# A nanobody against a DUF4926 domain

The target is a DUF4926 domain-containing protein from a Rubrobacteraceae bacterium, possibly one domain of a longer chain. Its site lies mostly on β-strands and combines an acidic patch, exposed hydrophobic side chains and the C-terminal stretch.

Target sequence: MAQSVKKTGGYEAFDIVHLPEAVPDAGLEAGQPAVVDSVYDDGRGNTMLLAEISRQHEDPTVVLLDIEVKDDGTLKIVSYSTMSA

Starting nanobody: QVQLVESGGGSVQAGGSLRLSCAASGSTSGIIRLGWFRQAPGKEREGVAALDLPGGIAYYADSVKGRFTVSLDNAKNTVYLQMNSLKPEDTALYYCAARVGLDSSSVTKAWKRYWGQGTQVTVSA

Predicted complex (target, then binder):
């Protein structure tokens, strides 16, 4: 039944994705929109999204999220990084 | 297309300093953010520092604030990461990355992050 891994996700840069879960330590809520910066392969055959949420008020911050696109099309936050001014 | 070439990695004792360089070439006029990422063995990649262009805000991970400084030499299209007071936990493969901007009038424009090949930084106790 196995054939070559089918392309999953179909994402491209500028797509909006919605977070599958909250990231409380970064102040992010489930369902919050993030902008896809790029789509990449993690070197292990997984399709990954690098997504971004920026806040420009008071304490400007950037949260970058690495999101795996699962074979069934669901999203999993693999990691995140917060950078602040 | 943007090409990034990293240099400056190496081995240093704790407390030491290193300066990483990342030279950008190709179609660089669309770059809106240049930055540094790192990945330690067994850990996920994390953002270290970034600089918005033009003339924008520098951003840092909490773990490096006060120790690392990101800067740009526009004449050379080169971003630098000055790393001072290095700690063993800074040991990682450091990547330069460029984020090419979104034209809000065209959703088909590639919003691309270009990556260098990485440069290893090793900090001994």

Numbering is sequential along each chain and follows no antibody scheme. All structures and binding effects here are computed predictions, and none is measured. Each candidate is built from the incumbent, the best design so far, and compared with it.

## CDR3 and the acidic patch

The first candidate carries R99K in CDR3, where the binder's Arg99 forms salt bridges with target Asp37 and Glu52. It comes out ahead in the prediction and becomes the incumbent. Lys99 keeps only the Glu52 bridge, while binder Trp111 shifts from target Phe14 toward Glu52 and binder Lys112 settles on Phe14. Lysine preserves the charge, but the contacts do not explain its advantage.

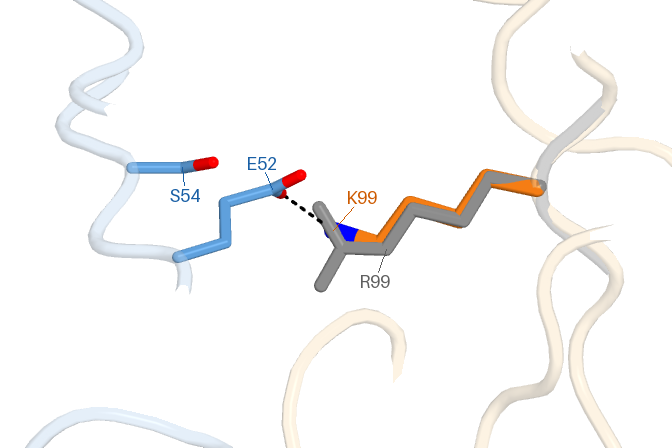
R99K near target Glu52 and Ser54, with the old binder laid onto the new pose, the old side chain gray, the new one orange and target residues blue. The close-ups each come from a single predicted structure, whose polar contacts are dashed; the text counts only contacts that most of the models share.

Next come T108M and W111I. Binder Thr108 has no steady contact, while Trp111 rests against target Val35, Asp37 and Glu52. Computed binding goes down. Met108 finds no partner, and Ile111 only grazes target Ala13, Phe14 and Asp37, so the indole's contacts appear to go unreplaced.

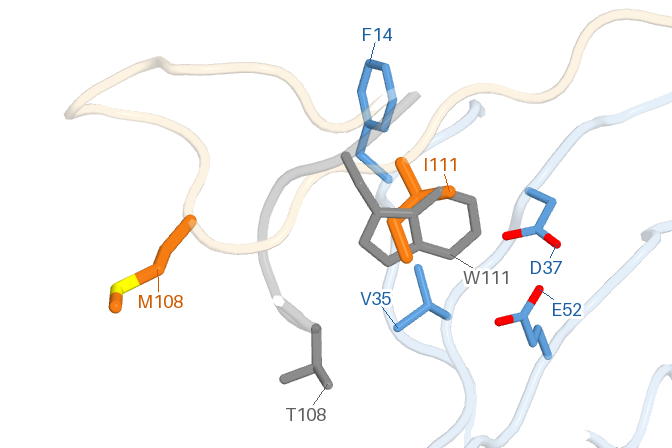
W111I and T108M, with target Phe14, Val35, Asp37 and Glu52.

W111I alone removes the same indole from target Val35, Asp37 and Glu52. This too is computed to be unfavorable. Ile111 lies against target Phe14, but binder Leu102 leaves that ring, and binder Asp52 loses its hydrogen bond to target Gln56. In this version of the loop, isoleucine may cost more contact than it supplies.

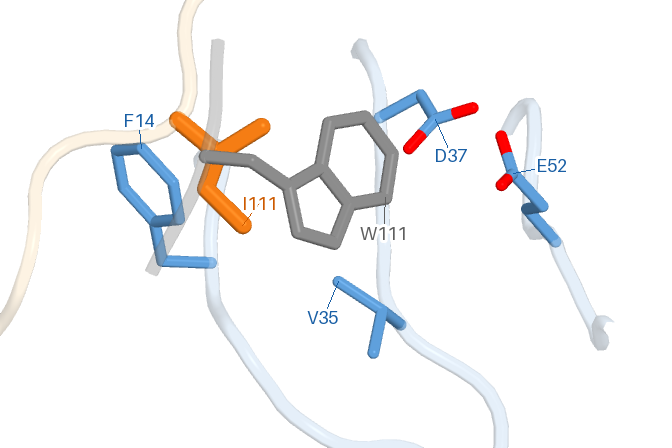
W111I, with target Phe14, Val35, Asp37 and Glu52.

A50D and W111G change both the CDR2 alanine that touches target Met83 and that same tryptophan. Predicted binding is about unchanged, and the incumbent stays. Asp50 still meets Met83, and Gly111 makes only faint contact. Binder Lys99 gains a bridge to target Asp37 and Lys112 reaches target Ala13, which may offset the missing ring.

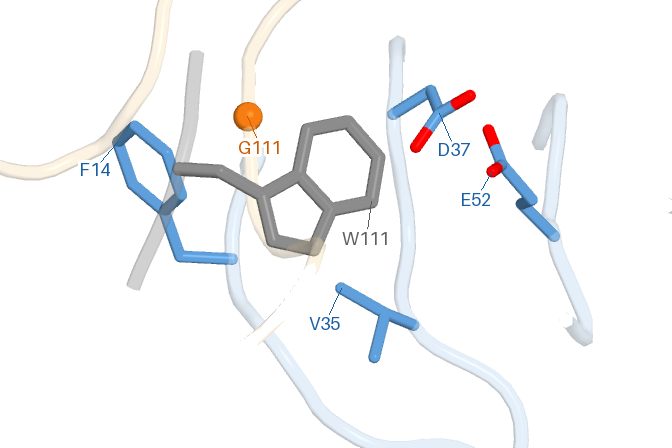
W111G, with target Phe14, Val35, Asp37 and Glu52.

## CDR2 and CDR3 across the strands

D52Y replaces the binder's Asp52, which hydrogen-bonds to target Gln56. The candidate comes out far behind in the prediction, and no reliable pose emerges. The small carboxylate may support the local shape or charge balance of CDR2 in a way tyrosine cannot.

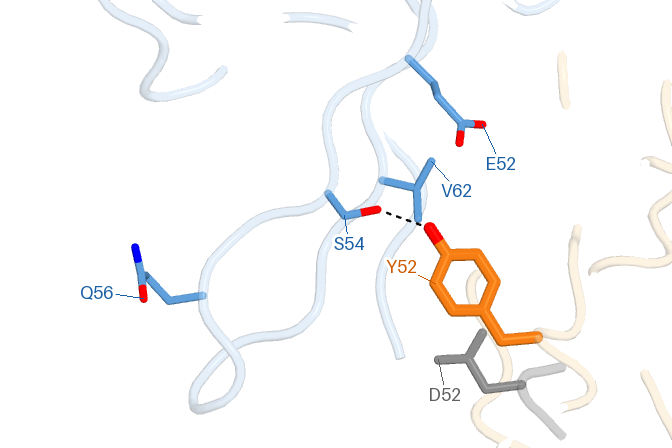
Binder mutation D52Y, with target Glu52, Ser54, Gln56 and Val62.

Y59L and R113L arrive together. Binder Tyr59 covers target Pro60, Thr61, Val62, Met83 and Ser84, while Arg113 bridges to target Asp37 and Glu52. The pair is predicted to boost binding, and both are carried forward. Leu59 keeps most of tyrosine's contacts, trading Thr61 for Ala85. Leu113 sits against target Ser38, binder Lys99 now pairs with both acids, and Trp111 returns to target Phe14. Removing a competing positive charge may let the lysine fit better, though this candidate cannot separate the mutations.

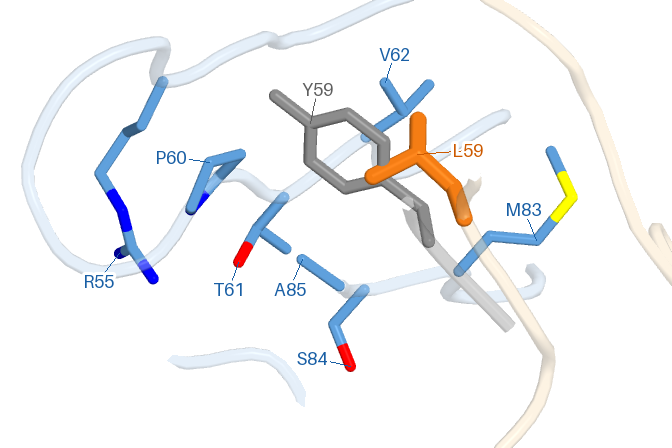
Y59L, with target Arg55, Pro60, Thr61, Val62, Met83, Ser84 and Ala85.

The following candidate combines L59Y with K99H. Binder Leu59 lies on target Pro60, Val62 and Met83 through Ala85, and Lys99 bridges Asp37 and Glu52. Computed binding goes down sharply, leaving the placement uncertain. Histidine is shorter than lysine and mostly neutral, so lost salt bridges are the likelier cause, especially as earlier designs accommodate Tyr59.

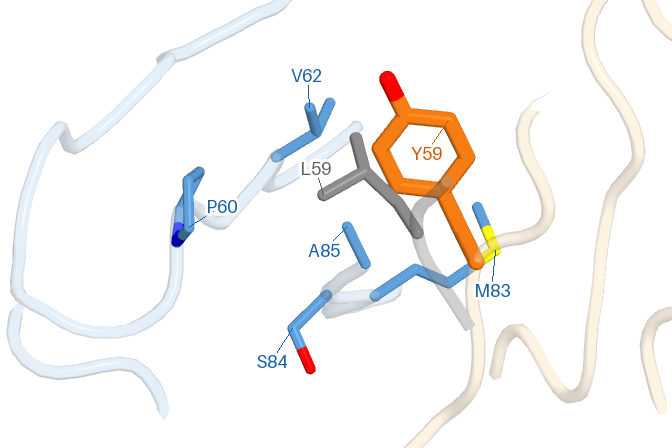
L59Y, with target Pro60, Val62, Met83, Ser84 and Ala85.

## CDR3 beside target Phe14

K109I and A110G alter binder residues that merely brush target Phe14. Together they are computed to be favorable, giving a new incumbent. Ile109 and Gly110 remain at the fringe, but binder Thr108 now presses against Phe14. The benefit may be indirect, with a reshaped loop sitting closer to the ring; neither mutation can be credited alone.

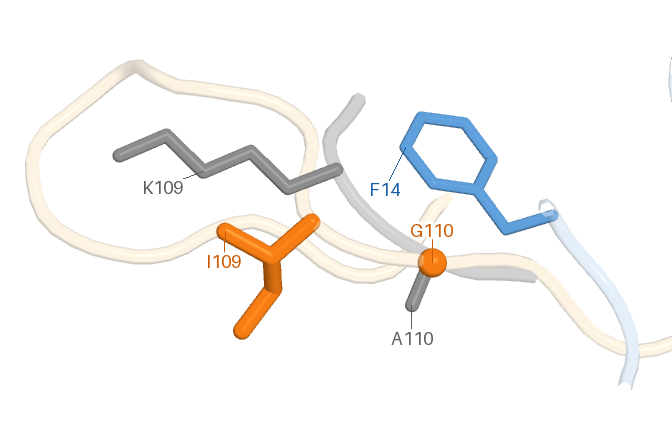
K109I and A110G, with target Phe14.

## The acidic patch and the surface around target Pro60

D52S is paired with K99R. Binder Asp52 now only skims target Val62, while Lys99 bridges Asp37 and Glu52. The pair is predicted to diminish binding greatly, and yields no dependable pose. Arginine keeps the charge and works in the starting model, so suspicion falls partly on losing Asp52. Arg99 may also fit the altered loop poorly.

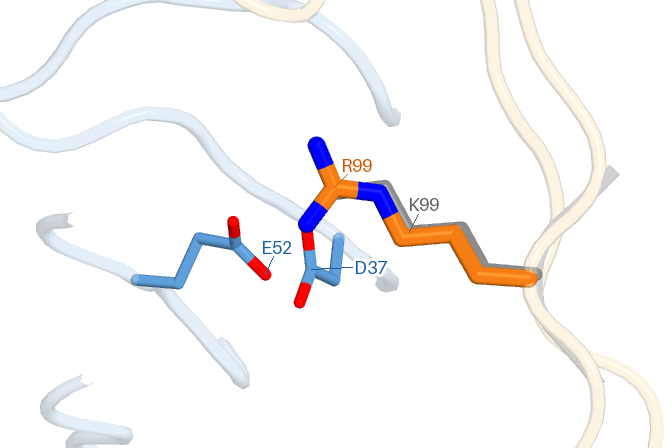
K99R, with target Asp37 and Glu52, the variant laid onto the earlier design's pose.

L59Y by itself replaces the leucine lying on target Pro60, Val62 and Met83 through Ala85. The prediction is essentially level, so Leu59 stays. Tyr59 adds a hydrogen bond to target Gln56 and trades Ala85 for Thr61. Either side chain seems to cover this surface adequately, which hints that R113L drove the earlier gain and K99H the earlier loss.

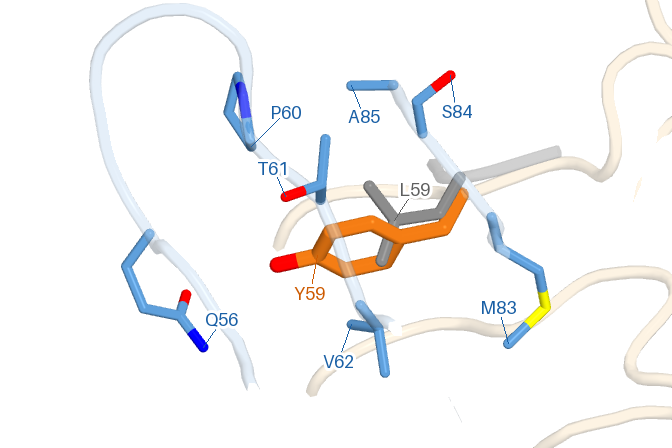
L59Y, with target Gln56, Pro60, Thr61, Val62, Met83, Ser84 and Ala85.

R33H and L59H change that leucine and CDR1's Arg33, which forms a salt bridge with target Glu52 and touches Val62. This candidate falls far behind in the prediction, without a trustworthy pose. His33 probably cannot sustain the bridge, and a polar His59 may suit the proline, valine and methionine poorly. Either could be responsible.

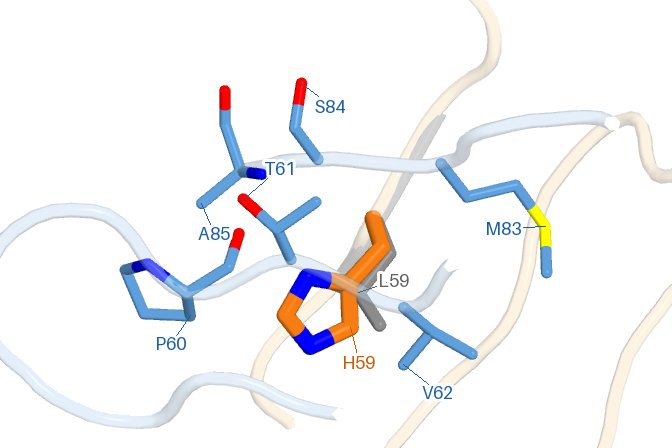
L59H, with target Pro60, Thr61, Val62, Met83, Ser84 and Ala85, the variant laid onto the earlier design's pose.

L59Y now comes with W111I. Binder Leu59 has the same contacts as before, while Trp111 touches target Phe14, Val35, Val36 and Asp37 and hydrogen-bonds to the Val36 backbone. Computed binding goes up, and the incumbent takes both mutations. Tyr59 again bonds to target Gln56, Ile111 rests on Phe14, and binder framework residue Trp115 gains contact with target Leu50.

Since L59Y alone makes no difference on the same incumbent, W111I appears to supply the gain, at least alongside Tyr59. Its earlier loss came before the changes at binder positions 109, 110 and 113, so the altered loop may seat isoleucine better.

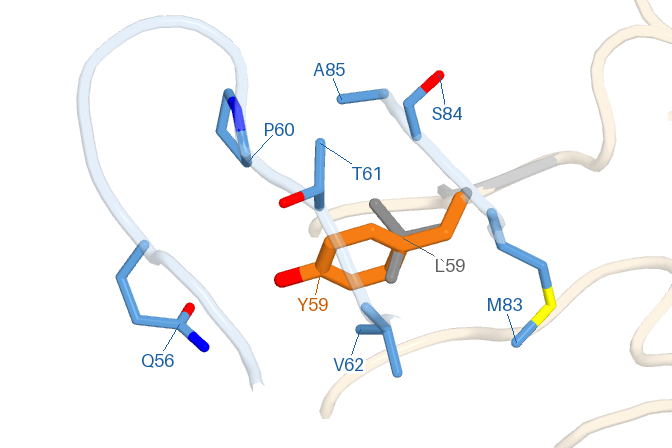
L59Y, with target Gln56, Pro60, Thr61, Val62, Met83, Ser84 and Ala85.

## CDR2 near target Gln56

G55N adds a side chain at a CDR2 position with no steady target contact. Computed binding holds about steady, and the mutation is not kept. Asn55 hydrogen-bonds to target Gln56, but binder Trp115 loses target Leu50. The changes may cancel, or an exposed hydrogen bond may simply be worth little.

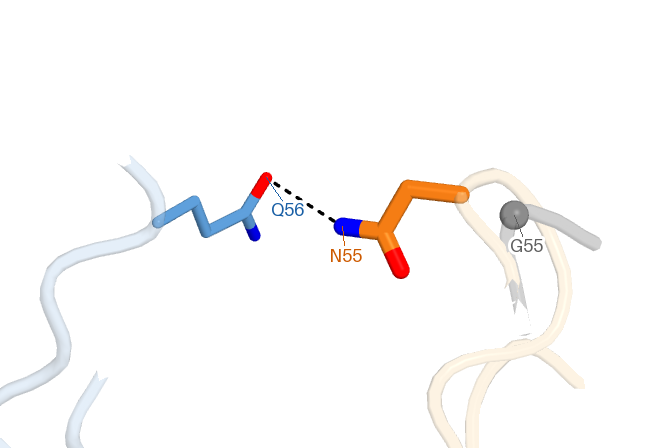
G55N, with target Gln56.

I57F and Y59F follow. Binder Ile57 lightly touches target Gln56, Pro60 and Ala85, and Tyr59 bonds to Gln56 while covering the Pro60 surface. The pair is computed to be strongly unfavorable. Phe57 has no steady contact, and Phe59 keeps the packing but loses the hydrogen bond. Leu59 managed without that bond, so a poor fit of Phe57 is plausible, though the contacts do not explain so large a drop.

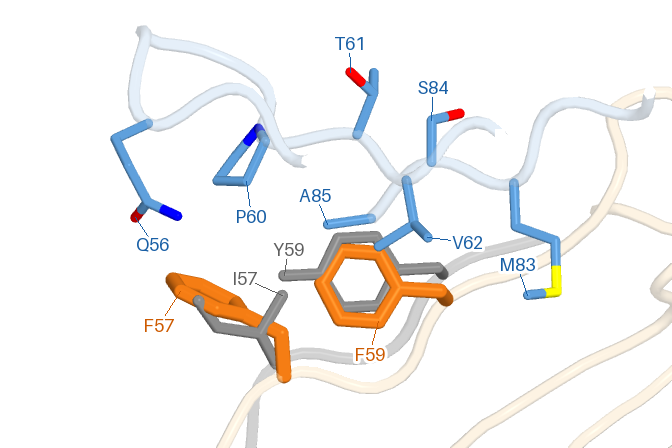
Y59F and I57F, with target Gln56, Pro60, Thr61, Val62, Met83, Ser84 and Ala85.

## CDR3 position 110 and the wider interface

K99A and G110S replace the binder lysine bridging target Asp37 and Glu52 and the glycine that grazes Phe14. The pair is predicted to diminish binding severely, and the pose is unresolved. Alanine cannot form salt bridges, probably leaving the acidic patch short of a partner. Serine may also disturb the loop.

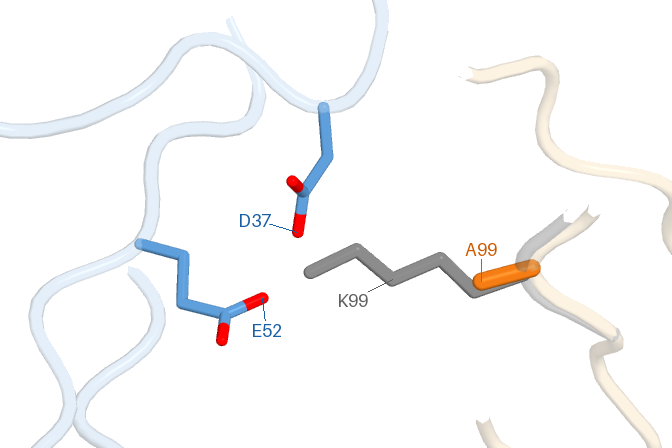
K99A, with target Asp37 and Glu52, the variant laid onto the earlier design's pose.

Y59K and G110L replace the binder tyrosine spanning target Gln56, Pro60 and Met83, along with that same glycine. Computed binding goes down steeply, with no credible pose. Lysine would bring charge onto a largely nonpolar surface, and leucine may crowd the loop, but their effects cannot be separated.

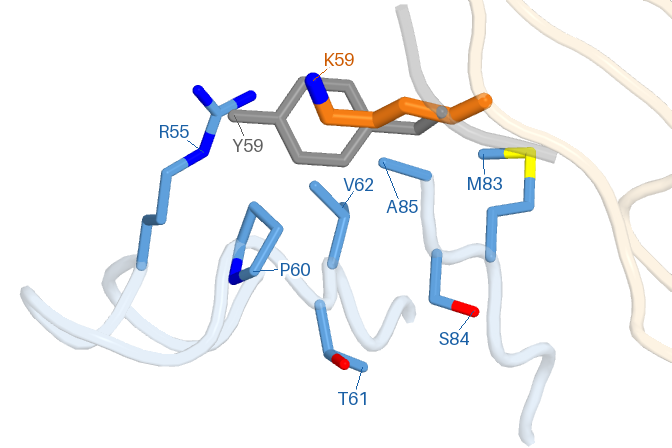
Y59K, with target Arg55, Pro60, Thr61, Val62, Met83, Ser84 and Ala85.

## The resulting design

The best design carries R99K, K109I, A110G, W111I and R113L, with position 59 back at its original tyrosine. It comes out far ahead of the start in the prediction, and its interface is modelled with confidence.

Final nanobody: QVQLVESGGGSVQAGGSLRLSCAASGSTSGIIRLGWFRQAPGKEREGVAALDLPGGIAYYADSVKGRFTVSLDNAKNTVYLQMNSLKPEDTALYYCAAKVGLDSSSVTIGIKLYWGQGTQVTVSA

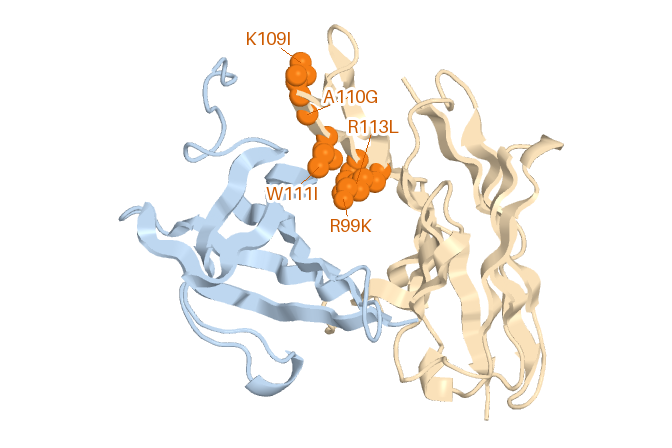
The final complex, with the target pale blue, the binder pale orange and side chains that differ from the start as orange spheres.

## What this target wants

The predictions favor positive charge at the target's Asp37 and Glu52, supplied by binder Lys99 and Arg33. Further charge at binder position 113 appears unnecessary, and leucine fits there. They also favor tyrosine or leucine at binder position 59, over target Pro60, Val62 and Met83. Target Phe14 is met by binder Thr108 and Ile111, with Ile109 and Gly110 alongside, although isoleucine's advantage at 111 depends on the surrounding sequence.

The binder's framework supplies much of the rest, and is never mutated here. Phe37 meets target Leu64, Trp115 meets Leu50, and Arg45 pairs with Asp66. Binder Gly47, Tyr60 and Lys65 hydrogen-bond along the target's C-terminal stretch.

The predictions argue against replacing binder Asp52 with tyrosine. With less certainty, because the evidence comes from paired mutations, they also disfavor removing the charge at binder 33 or 99, serine at 52, phenylalanine at 57, histidine or lysine at 59, and serine or leucine at 110.